The target is the bacterial Holliday junction branch migration complex subunit RuvA.

Target sequence: MIAALTGRVFSIQADRAVIDVAGVGYEVFLATDSVARLPEVGEEILLHIHTNVREDAITLYGFLEPEAKELFLILKTVSGIGPKLALAMLSGLHVADLCRAITEGDIKTLTTLQGVGRKTAERVCVDLKEKVGHLVQGE

Starting nanobody, numbered sequentially along the chain: QVQLQESGGGLVQPGGSLRLSCAASGSISGLLAMGWYRQPPGKQREWVATINSGGRTHYADSVKGRFAISRDNAKNTVYLQMNDLKPEDTAVYYCNALSPNGLSWGQGTQVTVSS

Modelled complex:
Amino acid sequence: MIAALTGRVFSIQADRAVIDVAGVGYEVFLATDSVARLPEVGEEILLHIHTNVREDAITLYGFLEPEAKELFLILKTVSGIGPKLALAMLSGLHVADLCRAITEGDIKTLTTLQGVGRKTAERVCVDLKEKVGHLVQGE
Amino acid sequence: QVQLQESGGGLVQPGGSLRLSCAASGSISGLLAMGWYRQPPGKQREWVATINSGGRTHYADSVKGRFAISRDNAKNTVYLQMNDLKPEDTAVYYCNALSPNGLSWGQGTQVTVSS
């Protein structure tokens, strides 16, 4: 599996980038707000990667911080949350703010996230309340 | 193609304030986000703040509570209000914009915080 990429930004689109690693272009999907934080094309970057393997595809999801990757993986453990929804949740709030909303049971804030309804927000809070506290302050 | 022009940089004393502006022009239909990066002397460019098309704001931890990003849709301009400035905030500040076609950058404006 690919766990990280260090390379140069080859191209940037609204929901993805291609990272050139020694002449190999890796297509990486990122949260929209993470795409907005990428450096200029040609600049060096390190991305934390989750390799998602399906029967018919291998998809790379990219994160600027290791905490964001960790939260992404934790979100995916909740029934009804796949990679696309987990990534959308990370587009709407900074990692610390999302974790704080989860630990505090802040359904109202969670339901402002695209694709997150009340049932999903409640399930996230119930399932993850005691699993994300270390990400609020790095511990 | 989106064109970006920054303004408002300058020299300010520690504890002071500045407001940066970034005017967007050209192919600005469908902008998804605008934001600010900075490059301190001798360091890599670092993200500062982002505002998306829905008005949601995000900040780097180092500036949260001191900086405020805002947008004037009538003028297609994004602002960065910088309060309680510290010497560590000295940098060239770059505006960027994300459209469906990719990320565009301005030329930068110098901010110097010095006693």
């Amino acid at each position: 599996m690919i766990a990280a990429l260090t390379g140069r930004v080859f191209s940037i689109q609204a929901d993805r980038a291609v990272i050139d690693v020694a002449g190999v272009g890796y297509e990486v999907f990122l949260a929209t707000d993470s795409v907005a934080r990428l450096p200029e094309v040609g600049e060096e970057i390190l991305l934390h990667i989750h390799t998602n393997v399906r029967e018919d595809a291998i998809t790379l999801y990219g994160f600027l911080e290791p905490e964001a990757k960790e939260l992404f993986l934790i979100l995916k453990t909740v029934s009804g949350i796949g990679p696309k929804l987990a990534l959308a949740m990370l587009s709407g709030l900074h990692v610390a703010d999302l974790c704080r909303a989860i630990t505090e049971g802040d359904i109202k804030t969670l339901t402002t996230l695209q694709g997150v309804g009340r049932k999903t927000a409640e399930r996230v809070c119930v399932d993850l309340k005691e699993k994300v506290g270390h990400l609020v302050q790095g511990e | 193609q989106v064109q970006l022009q920054e303004s408002g940089g300058g020299l300010v004393q520690p504890g002071g304030s500045l407001r940066l502006s970034c005017a967007a022009s050209g192919s600005i239909s469908g902008l998804l986000a605008m934001g600010w990066y900075r490059q301190p002397p001798g360091k890599q460019r670092e993200w500062v703040a982002t505002i998306n098309s829905g008005g949601r704001t995000h900040y780097a931890d180092s500036v949260k509570g001191r900086f405020a990003i805002s947008r004037d849709n009538a003028k297609n301009t994004v602002y960065l209000q910088m309060n309680d400035l510290k010497p560590e905030d000295t940098a060239v500040y770059y505006c960027n914009a994300l459209s469906p076609n990719g990320l565009s950058w301005g030329q930068g404006t110098q901010v110097t915080v010095s006693s």

All structures and binding effects described here are computed predictions, and none has been tested by experiment.

## Variant 1: G30H+G54L+R56V

In the starting binder, Gly30 in CDR1 and Gly54 in CDR2 make no consistent contact with RuvA, while Arg56 in CDR2 rests against the target's Gly92. Taken together, G30H+G54L+R56V appear to favor binding strongly in the model, and this variant becomes the incumbent.

Leu54 now covers the target's Gly92, Val56 meets its Leu93 and His94, and His30 has no lasting partner. In the binder's framework, Tyr37 moves its hydrogen bond from the backbone of RuvA's Arg37 to that of Ala36, Gln44 gains a hydrogen bond and packing with RuvA's Glu43, and Trp105 loses RuvA's Glu40. Nonpolar side chains plausibly suit the glycine and leucine of this target loop, but the gain cannot be assigned to any one mutation.

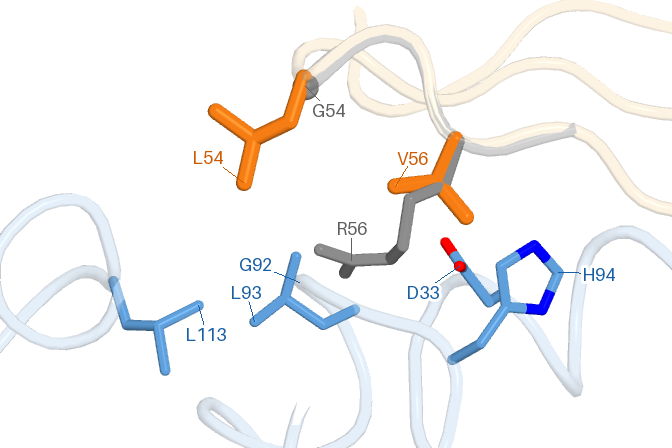
R56V and G54L near RuvA's Gly92, Leu93 and His94, with the old binder laid onto the new pose, old side chains in gray, new ones in orange and target residues in blue. In every panel, a dashed line is a polar contact in that particular model; the text follows the consensus of the predictions, so the two can differ.

## Variant 2: H58Y

The binder's His58, in CDR2, hydrogen-bonds to RuvA's Asp33 and lies against that residue, Arg37 and His94. Our model estimates that H58Y boosts binding substantially, so it joins the earlier mutations in a new incumbent.

Tyr58 keeps the same partners, so the contacts alone do not explain the gain. Its larger ring may fit better against the target's arginine and histidine, and its hydroxyl may be better placed to donate a hydrogen bond to the aspartate.

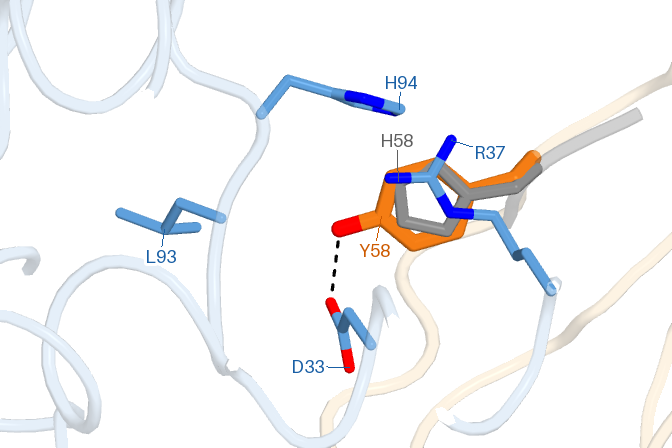
H58Y with RuvA's Asp33, Arg37, Leu93 and His94.

## Variant 3: T50V+L98I+L103W

Thr50 in CDR2 hydrogen-bonds to the backbone of RuvA's Ala36. In CDR3, Leu98 nestles among the target's Ala14, Thr32, Val35 and Ala36, and Leu103 touches its Ile12. With T50V+L98I+L103W, predicted binding comes out much weaker than for the incumbent.

Val50 touches the target's Ala36 and Arg37 but has no hydroxyl for the hydrogen bond. Ile98 loses the target's Thr32 and Val35, while Trp103 spreads across its Ile12, Val35 and Ala36. The added bulk may be poor compensation for a lost hydrogen bond and a looser fit at 98, though these effects cannot be separated.

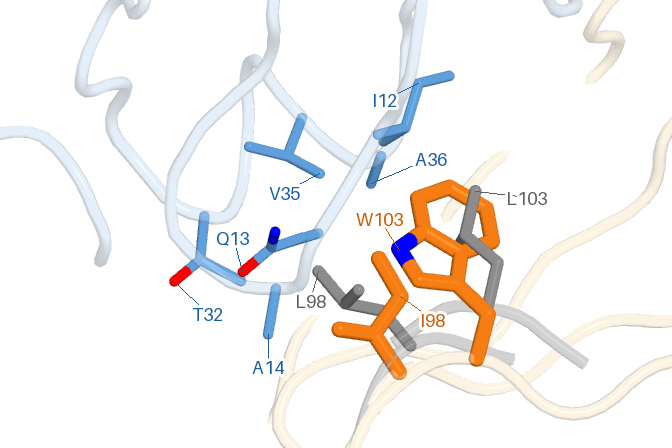
L98I and L103W with RuvA's Ile12, Ala14, Thr32, Val35 and Ala36.

## Variant 4: Y58A

This mutation trims the binder's Tyr58, which contacts RuvA's Asp33, Arg37 and His94, to a methyl group. On a quick computational pass, Y58A seems to hurt binding severely.

The model no longer places the nanobody with confidence. Alanine removes both the ring and the hydroxyl, and the result suggests that this side chain anchors the interface.

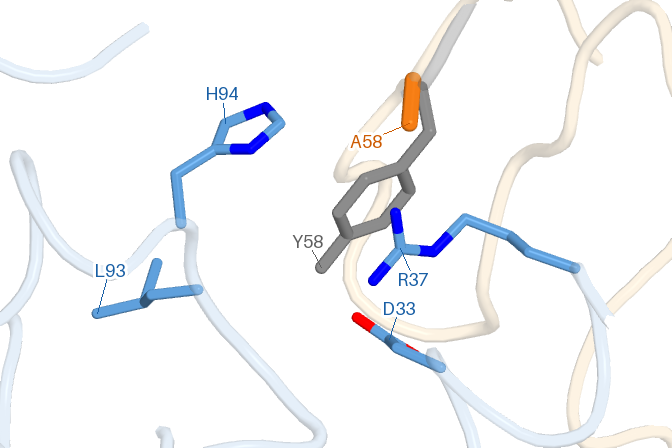
Y58A laid onto the incumbent's pose, with RuvA's Asp33, Arg37 and His94.

## Variant 5: L54I+Y58S+L98Q

The binder's Leu54 covers RuvA's Gly92, Tyr58 bonds to its Asp33, and Leu98 fills the patch around its Val35. The predicted effect of L54I+Y58S+L98Q on binding is strongly negative.

No reliable arrangement of the complex emerges. Serine keeps a hydroxyl at 58 but probably cannot reach as far as tyrosine, and glutamine brings a polar amide to a mostly nonpolar patch. Either could be responsible, and the isoleucine's part is unknown.

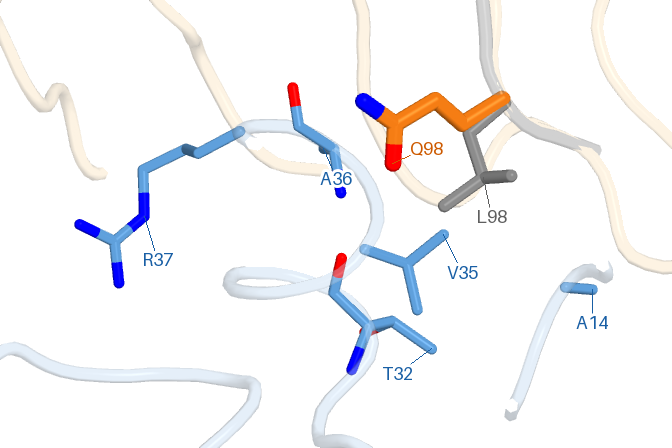
L98Q laid onto the incumbent's pose, with RuvA's Ala14, Thr32, Val35 and Ala36.

## Variant 6: L31I+V56Y+Y58H

Leu31 in CDR1 has no regular partner on RuvA. The binder's Val56 sits against the target's Leu93 and His94, and Tyr58 spans its Asp33, Arg37 and His94. As a group, L31I+V56Y+Y58H appear to disfavor binding heavily in the model.

Ile31 likewise has no partner, and Tyr56 retains only the target's Leu93. His58 still touches the target's Arg37 and His94, but its hydrogen bond goes to His94 instead of Asp33. The binder's Tyr37 picks up bonding and packing with RuvA's Arg37, while Thr50 loses its hydrogen bond and both Gln44 and Leu54 lose packing. Reversing the favorable H58Y probably costs something, and a large ring at 56 may also shift the loop.

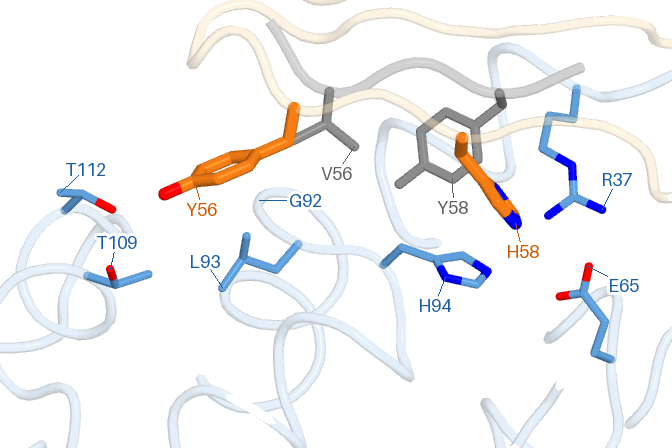
Y58H and V56Y with RuvA's Arg37, Gly92, Leu93 and His94.

## Variant 7: L54D+V56Y+Y58H

The same mutations at 56 and 58 now accompany a change to the binder's Leu54, which lies over RuvA's Gly92. Our model estimates that L54D+V56Y+Y58H diminishes binding sharply.

This time the docking itself is uncertain. Burying a charged aspartate against a glycine could be costly, but its companion mutations already scored poorly in variant 6, so it cannot take the blame alone.

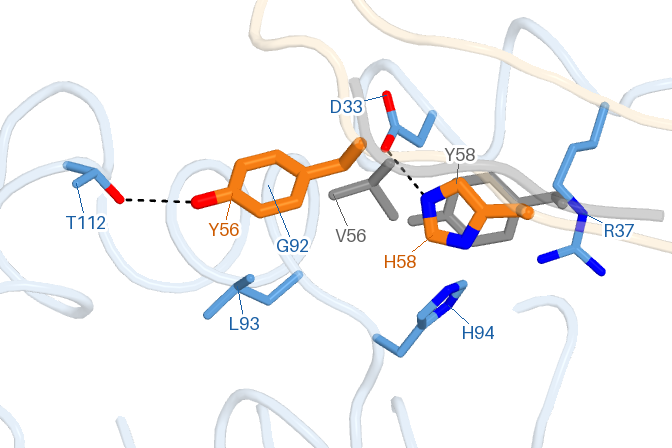
Y58H and V56Y with RuvA's Asp33, Arg37, Gly92, Leu93 and His94.

## Variant 8: S99T

Ser99 in CDR3 only grazes RuvA's Ala14. With S99T, predicted binding comes out about equal to that of the incumbent, which keeps its serine.

Thr99 makes the same glancing contact. At the rim of the interface, an extra methyl group apparently has little to gain or disturb.

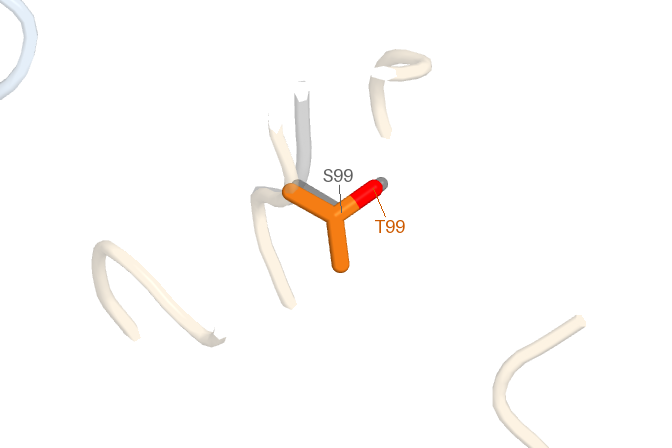
S99T, with no target residue near enough to be drawn.

## Variant 9: L98Y

The binder's Leu98 fits among RuvA's Ala14, Thr32, Val35 and Ala36. A quick pass through the model suggests that L98Y hurts binding considerably.

Tyr98 holds on to the target's Val35 and Ala36 but loses Ala14 and Thr32. As a lone mutation, it points directly to the importance of position 98. A long, flat ring probably matches this cluster of small side chains less well than leucine's forked tip.

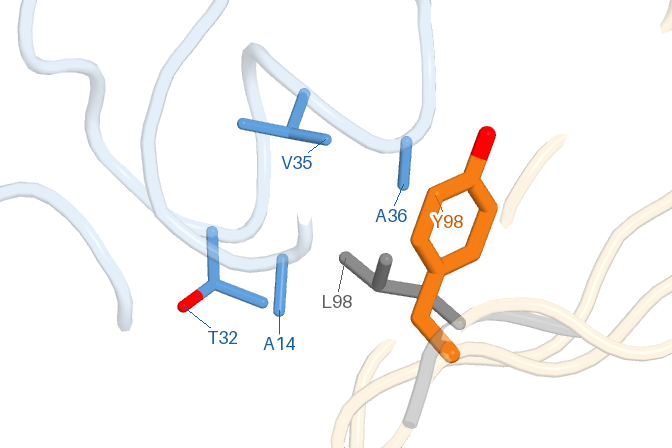
L98Y with RuvA's Ala14, Thr32, Val35 and Ala36.

## Variant 10: T57S

Thr57 in CDR2 hydrogen-bonds through its own backbone to RuvA's His94. The computed effect of T57S on binding is roughly neutral, and the incumbent is unchanged.

Ser57 makes the same bond. Because the main chain supplies this interaction, the threonine's methyl group is probably dispensable.

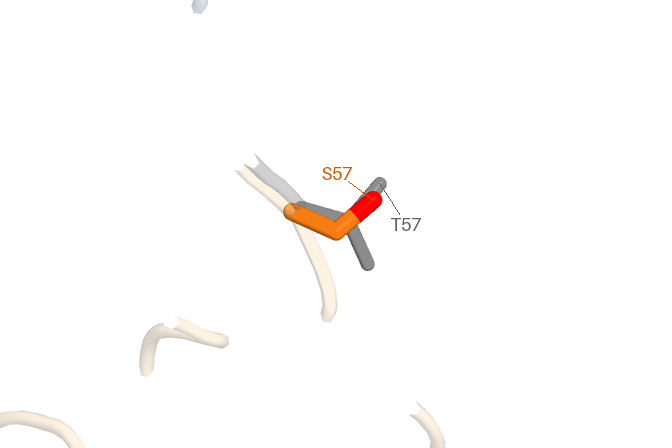
T57S, with no target residue near enough to be drawn.

## Variant 11: G102V

Gly102 in CDR3 brushes RuvA's Ala14. Taken on its own, G102V appears to disfavor binding, with a clear but not drastic predicted loss.

Val102 makes no persistent contact with the target, and losing so faint a touch hardly explains the result. Glycine may allow a backbone shape in CDR3 that the branched valine resists.

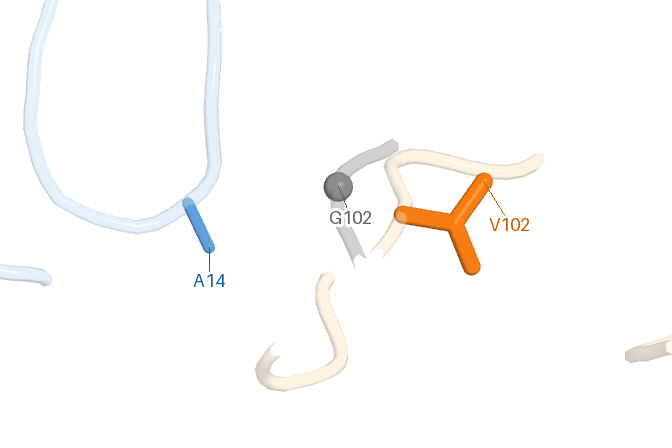
G102V with RuvA's Ala14.

## Variant 12: N52I+Y58I+L98P

Asn52 in CDR2 lies against RuvA's Asp33 and hydrogen-bonds both to it and to the backbone of Gly92. The binder's Tyr58 shares that aspartate, and Leu98 occupies the patch around the target's Val35. Our model estimates that N52I+Y58I+L98P greatly diminishes binding.

The complex has no dependable predicted structure. Isoleucine side chains cannot hydrogen-bond, so the target's Asp33 would lose these polar partners, while proline shortens and constrains position 98. Any of these changes could contribute.

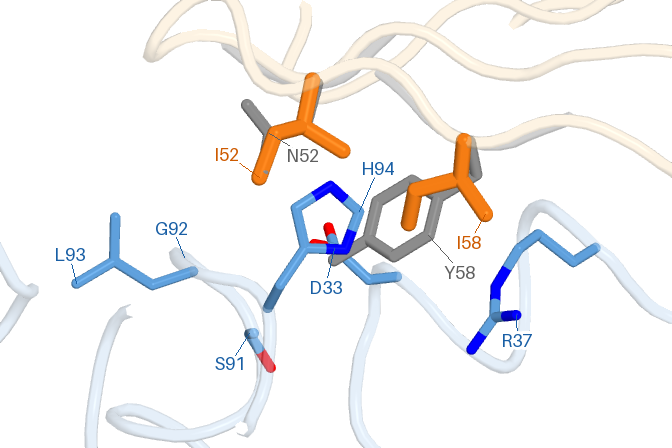
Y58I and N52I laid onto the incumbent's pose, with RuvA's Asp33, Arg37, Gly92 and His94.

## Variant 13: T50S+N52L+L98P

The binder's Thr50 bonds to the backbone of RuvA's Ala36, Asn52 links its Asp33 and Gly92, and Leu98 sits by its Val35. With T50S+N52L+L98P, modeled binding comes out far weaker than for the incumbent.

The nanobody's placement is doubtful even though Tyr58 remains, so the tyrosine is apparently not sufficient. Serine preserves a hydroxyl at 50, making the lost amide at 52 and the proline at 98 the likelier causes.

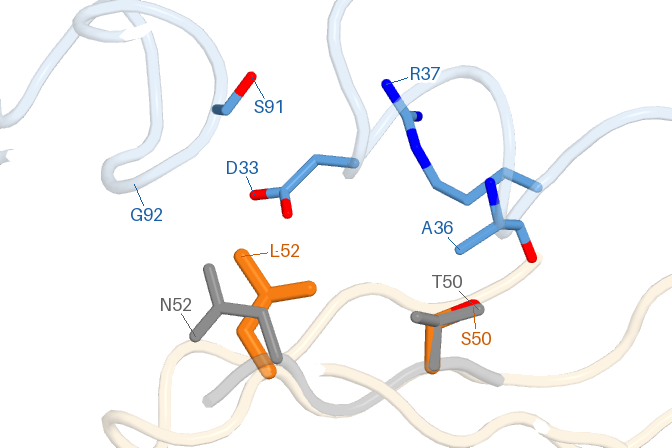
N52L and T50S laid onto the incumbent's pose, with RuvA's Asp33, Ala36 and Gly92.

## Variant 14: N52L+Y58N+G102K

The binder's Asn52 and Tyr58 both hydrogen-bond to RuvA's Asp33, while Gly102 skims its Ala14. On a quick computational look, N52L+Y58N+G102K seems to hurt binding badly.

The model cannot settle on a trustworthy complex. Leucine is close to asparagine in size but lacks its polar groups, and asparagine at 58 offers neither tyrosine's reach nor its ring. Replacing Gly102 may add to the loss.

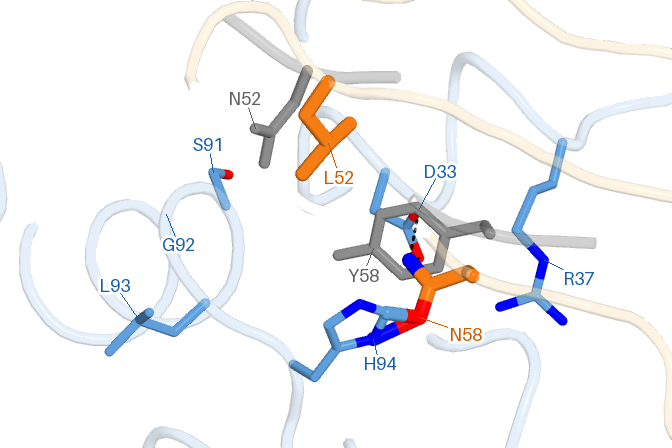
Y58N and N52L with RuvA's Asp33, Arg37, Gly92 and His94.

## Variant 15: L103P

Leu103 in CDR3 leans against RuvA's Ile12. The predicted effect of L103P on binding is about neutral, and the incumbent keeps its leucine.

Pro103 still reaches the target's Ile12, suggesting that a compact nonpolar residue is enough here. The binder's Leu98 slips away from RuvA's Ala14 at no evident cost, so that contact alone probably does not account for the loss with L98Y.

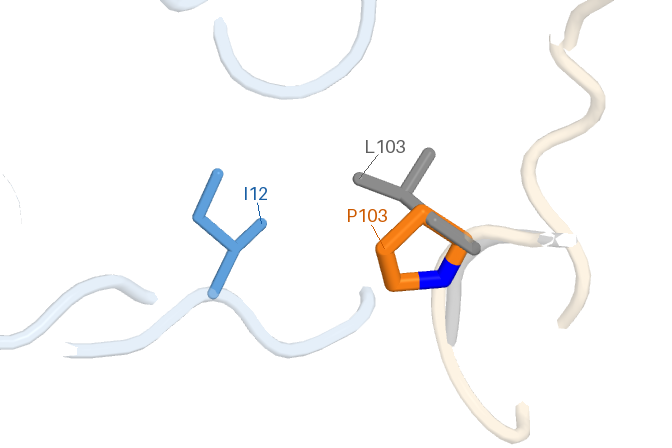
L103P with RuvA's Ile12.

## Variant 16: Y58V

The binder's Tyr58, in contact with RuvA's Asp33, Arg37 and His94, is here exchanged for a short, branched residue. By itself, Y58V appears to disfavor binding strongly in the model.

As with alanine, the binding geometry becomes uncertain. Hydrophobicity alone seems inadequate at a site lined with charged and polar target residues, where a ring with a hydrogen-bond donor can do more.

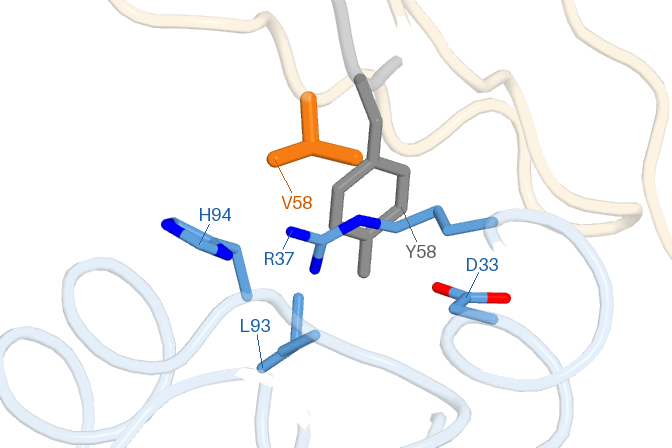
Y58V with RuvA's Asp33, Arg37, Leu93 and His94.

## Variant 17: A33I

The binder's Ala33, in CDR1, makes only light contact with RuvA's Ala36. Our model estimates that A33I diminishes binding by a wide margin.

Ile33 presses against the target's Thr32 and Ala36, so contact increases even as the prediction worsens. The contacts do not reveal why, but the larger side chain may crowd the target helix and hinder the fit of neighboring binder residues.

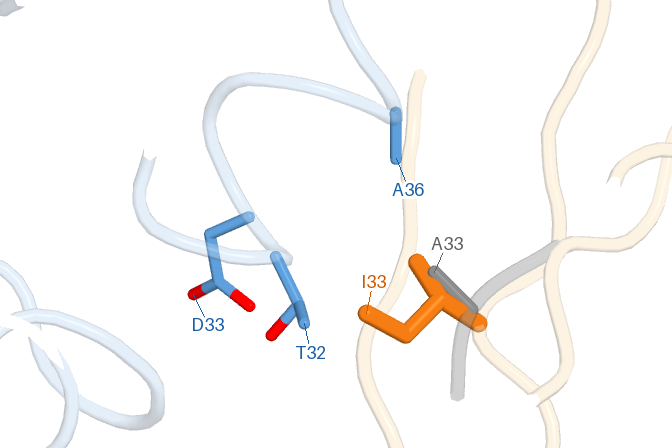
A33I with RuvA's Thr32, Asp33 and Ala36.

## Variant 18: A33V+L54Y+V56I

The binder's Ala33 sits just within reach of RuvA's Ala36, Leu54 covers its Gly92, and Val56 meets its Leu93 and His94. With A33V+L54Y+V56I, predicted binding comes out much weaker than for the incumbent.

The model gives no convincing placement. Every mutation here adds bulk, so crowding is plausible, and valine at 33 may repeat the trouble seen with isoleucine. Their individual effects remain unresolved.

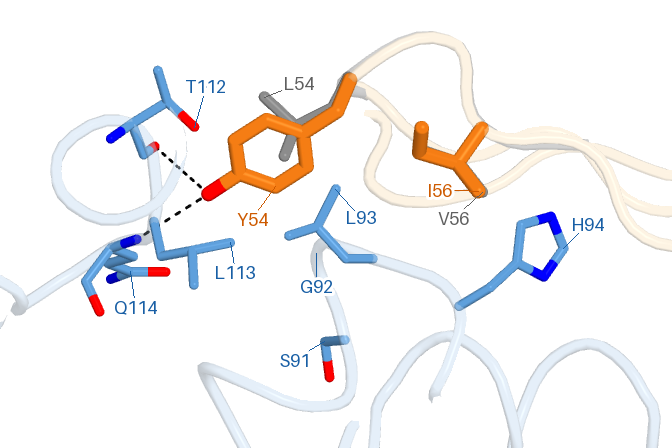
L54Y and V56I with RuvA's Gly92, Leu93, His94 and Leu113.

## What RuvA wants from a binder

The best design overall is variant 2, carrying G30H+G54L+R56V+H58Y. Its interface is confidently modeled, and it is predicted to bind far better than the starting nanobody.

Final sequence: QVQLQESGGGLVQPGGSLRLSCAASGSISHLLAMGWYRQPPGKQREWVATINSLGVTYYADSVKGRFAISRDNAKNTVYLQMNDLKPEDTAVYYCNALSPNGLSWGQGTQVTVSS

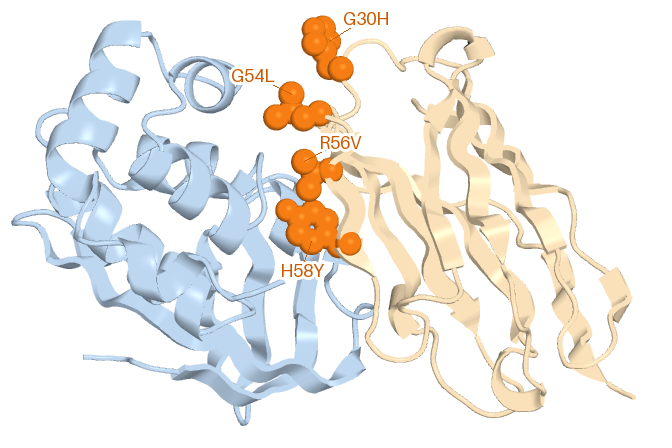
The whole final complex, with RuvA in pale blue, the binder in pale orange and side chains that differ from the start as orange spheres.

The predictions favor tyrosine at binder position 58, lying against the target's Arg37 and His94 while hydrogen-bonding to its Asp33. Histidine is a weaker fit, and alanine and valine fare very poorly. They also favor leucine at 98, on the patch around the target's Val35 and Ala36.

The binder's Asn52 and Thr50 provide hydrogen bonds that look worth keeping, and its nonpolar Leu54 and Val56 suit the target loop from Gly92 to His94. These preferences are less certain because those positions only changed alongside others. The framework contributes too: Tyr37 bonds to the backbone of RuvA's Ala36 and Leu38, Gln44 bonds to its Glu43, Arg45 forms a salt bridge with its Glu40, and Trp47 rests on its Arg37.

The model tolerates serine at binder position 57, threonine at 99 and proline at 103, without a clear gain. It favors keeping Ala33 small and Gly102 as glycine, and avoiding a tyrosine ring at 98 or the loss of polar partners for the target's Asp33. On this surface, the predictions reward matching shape and hydrogen bonding more than added bulk.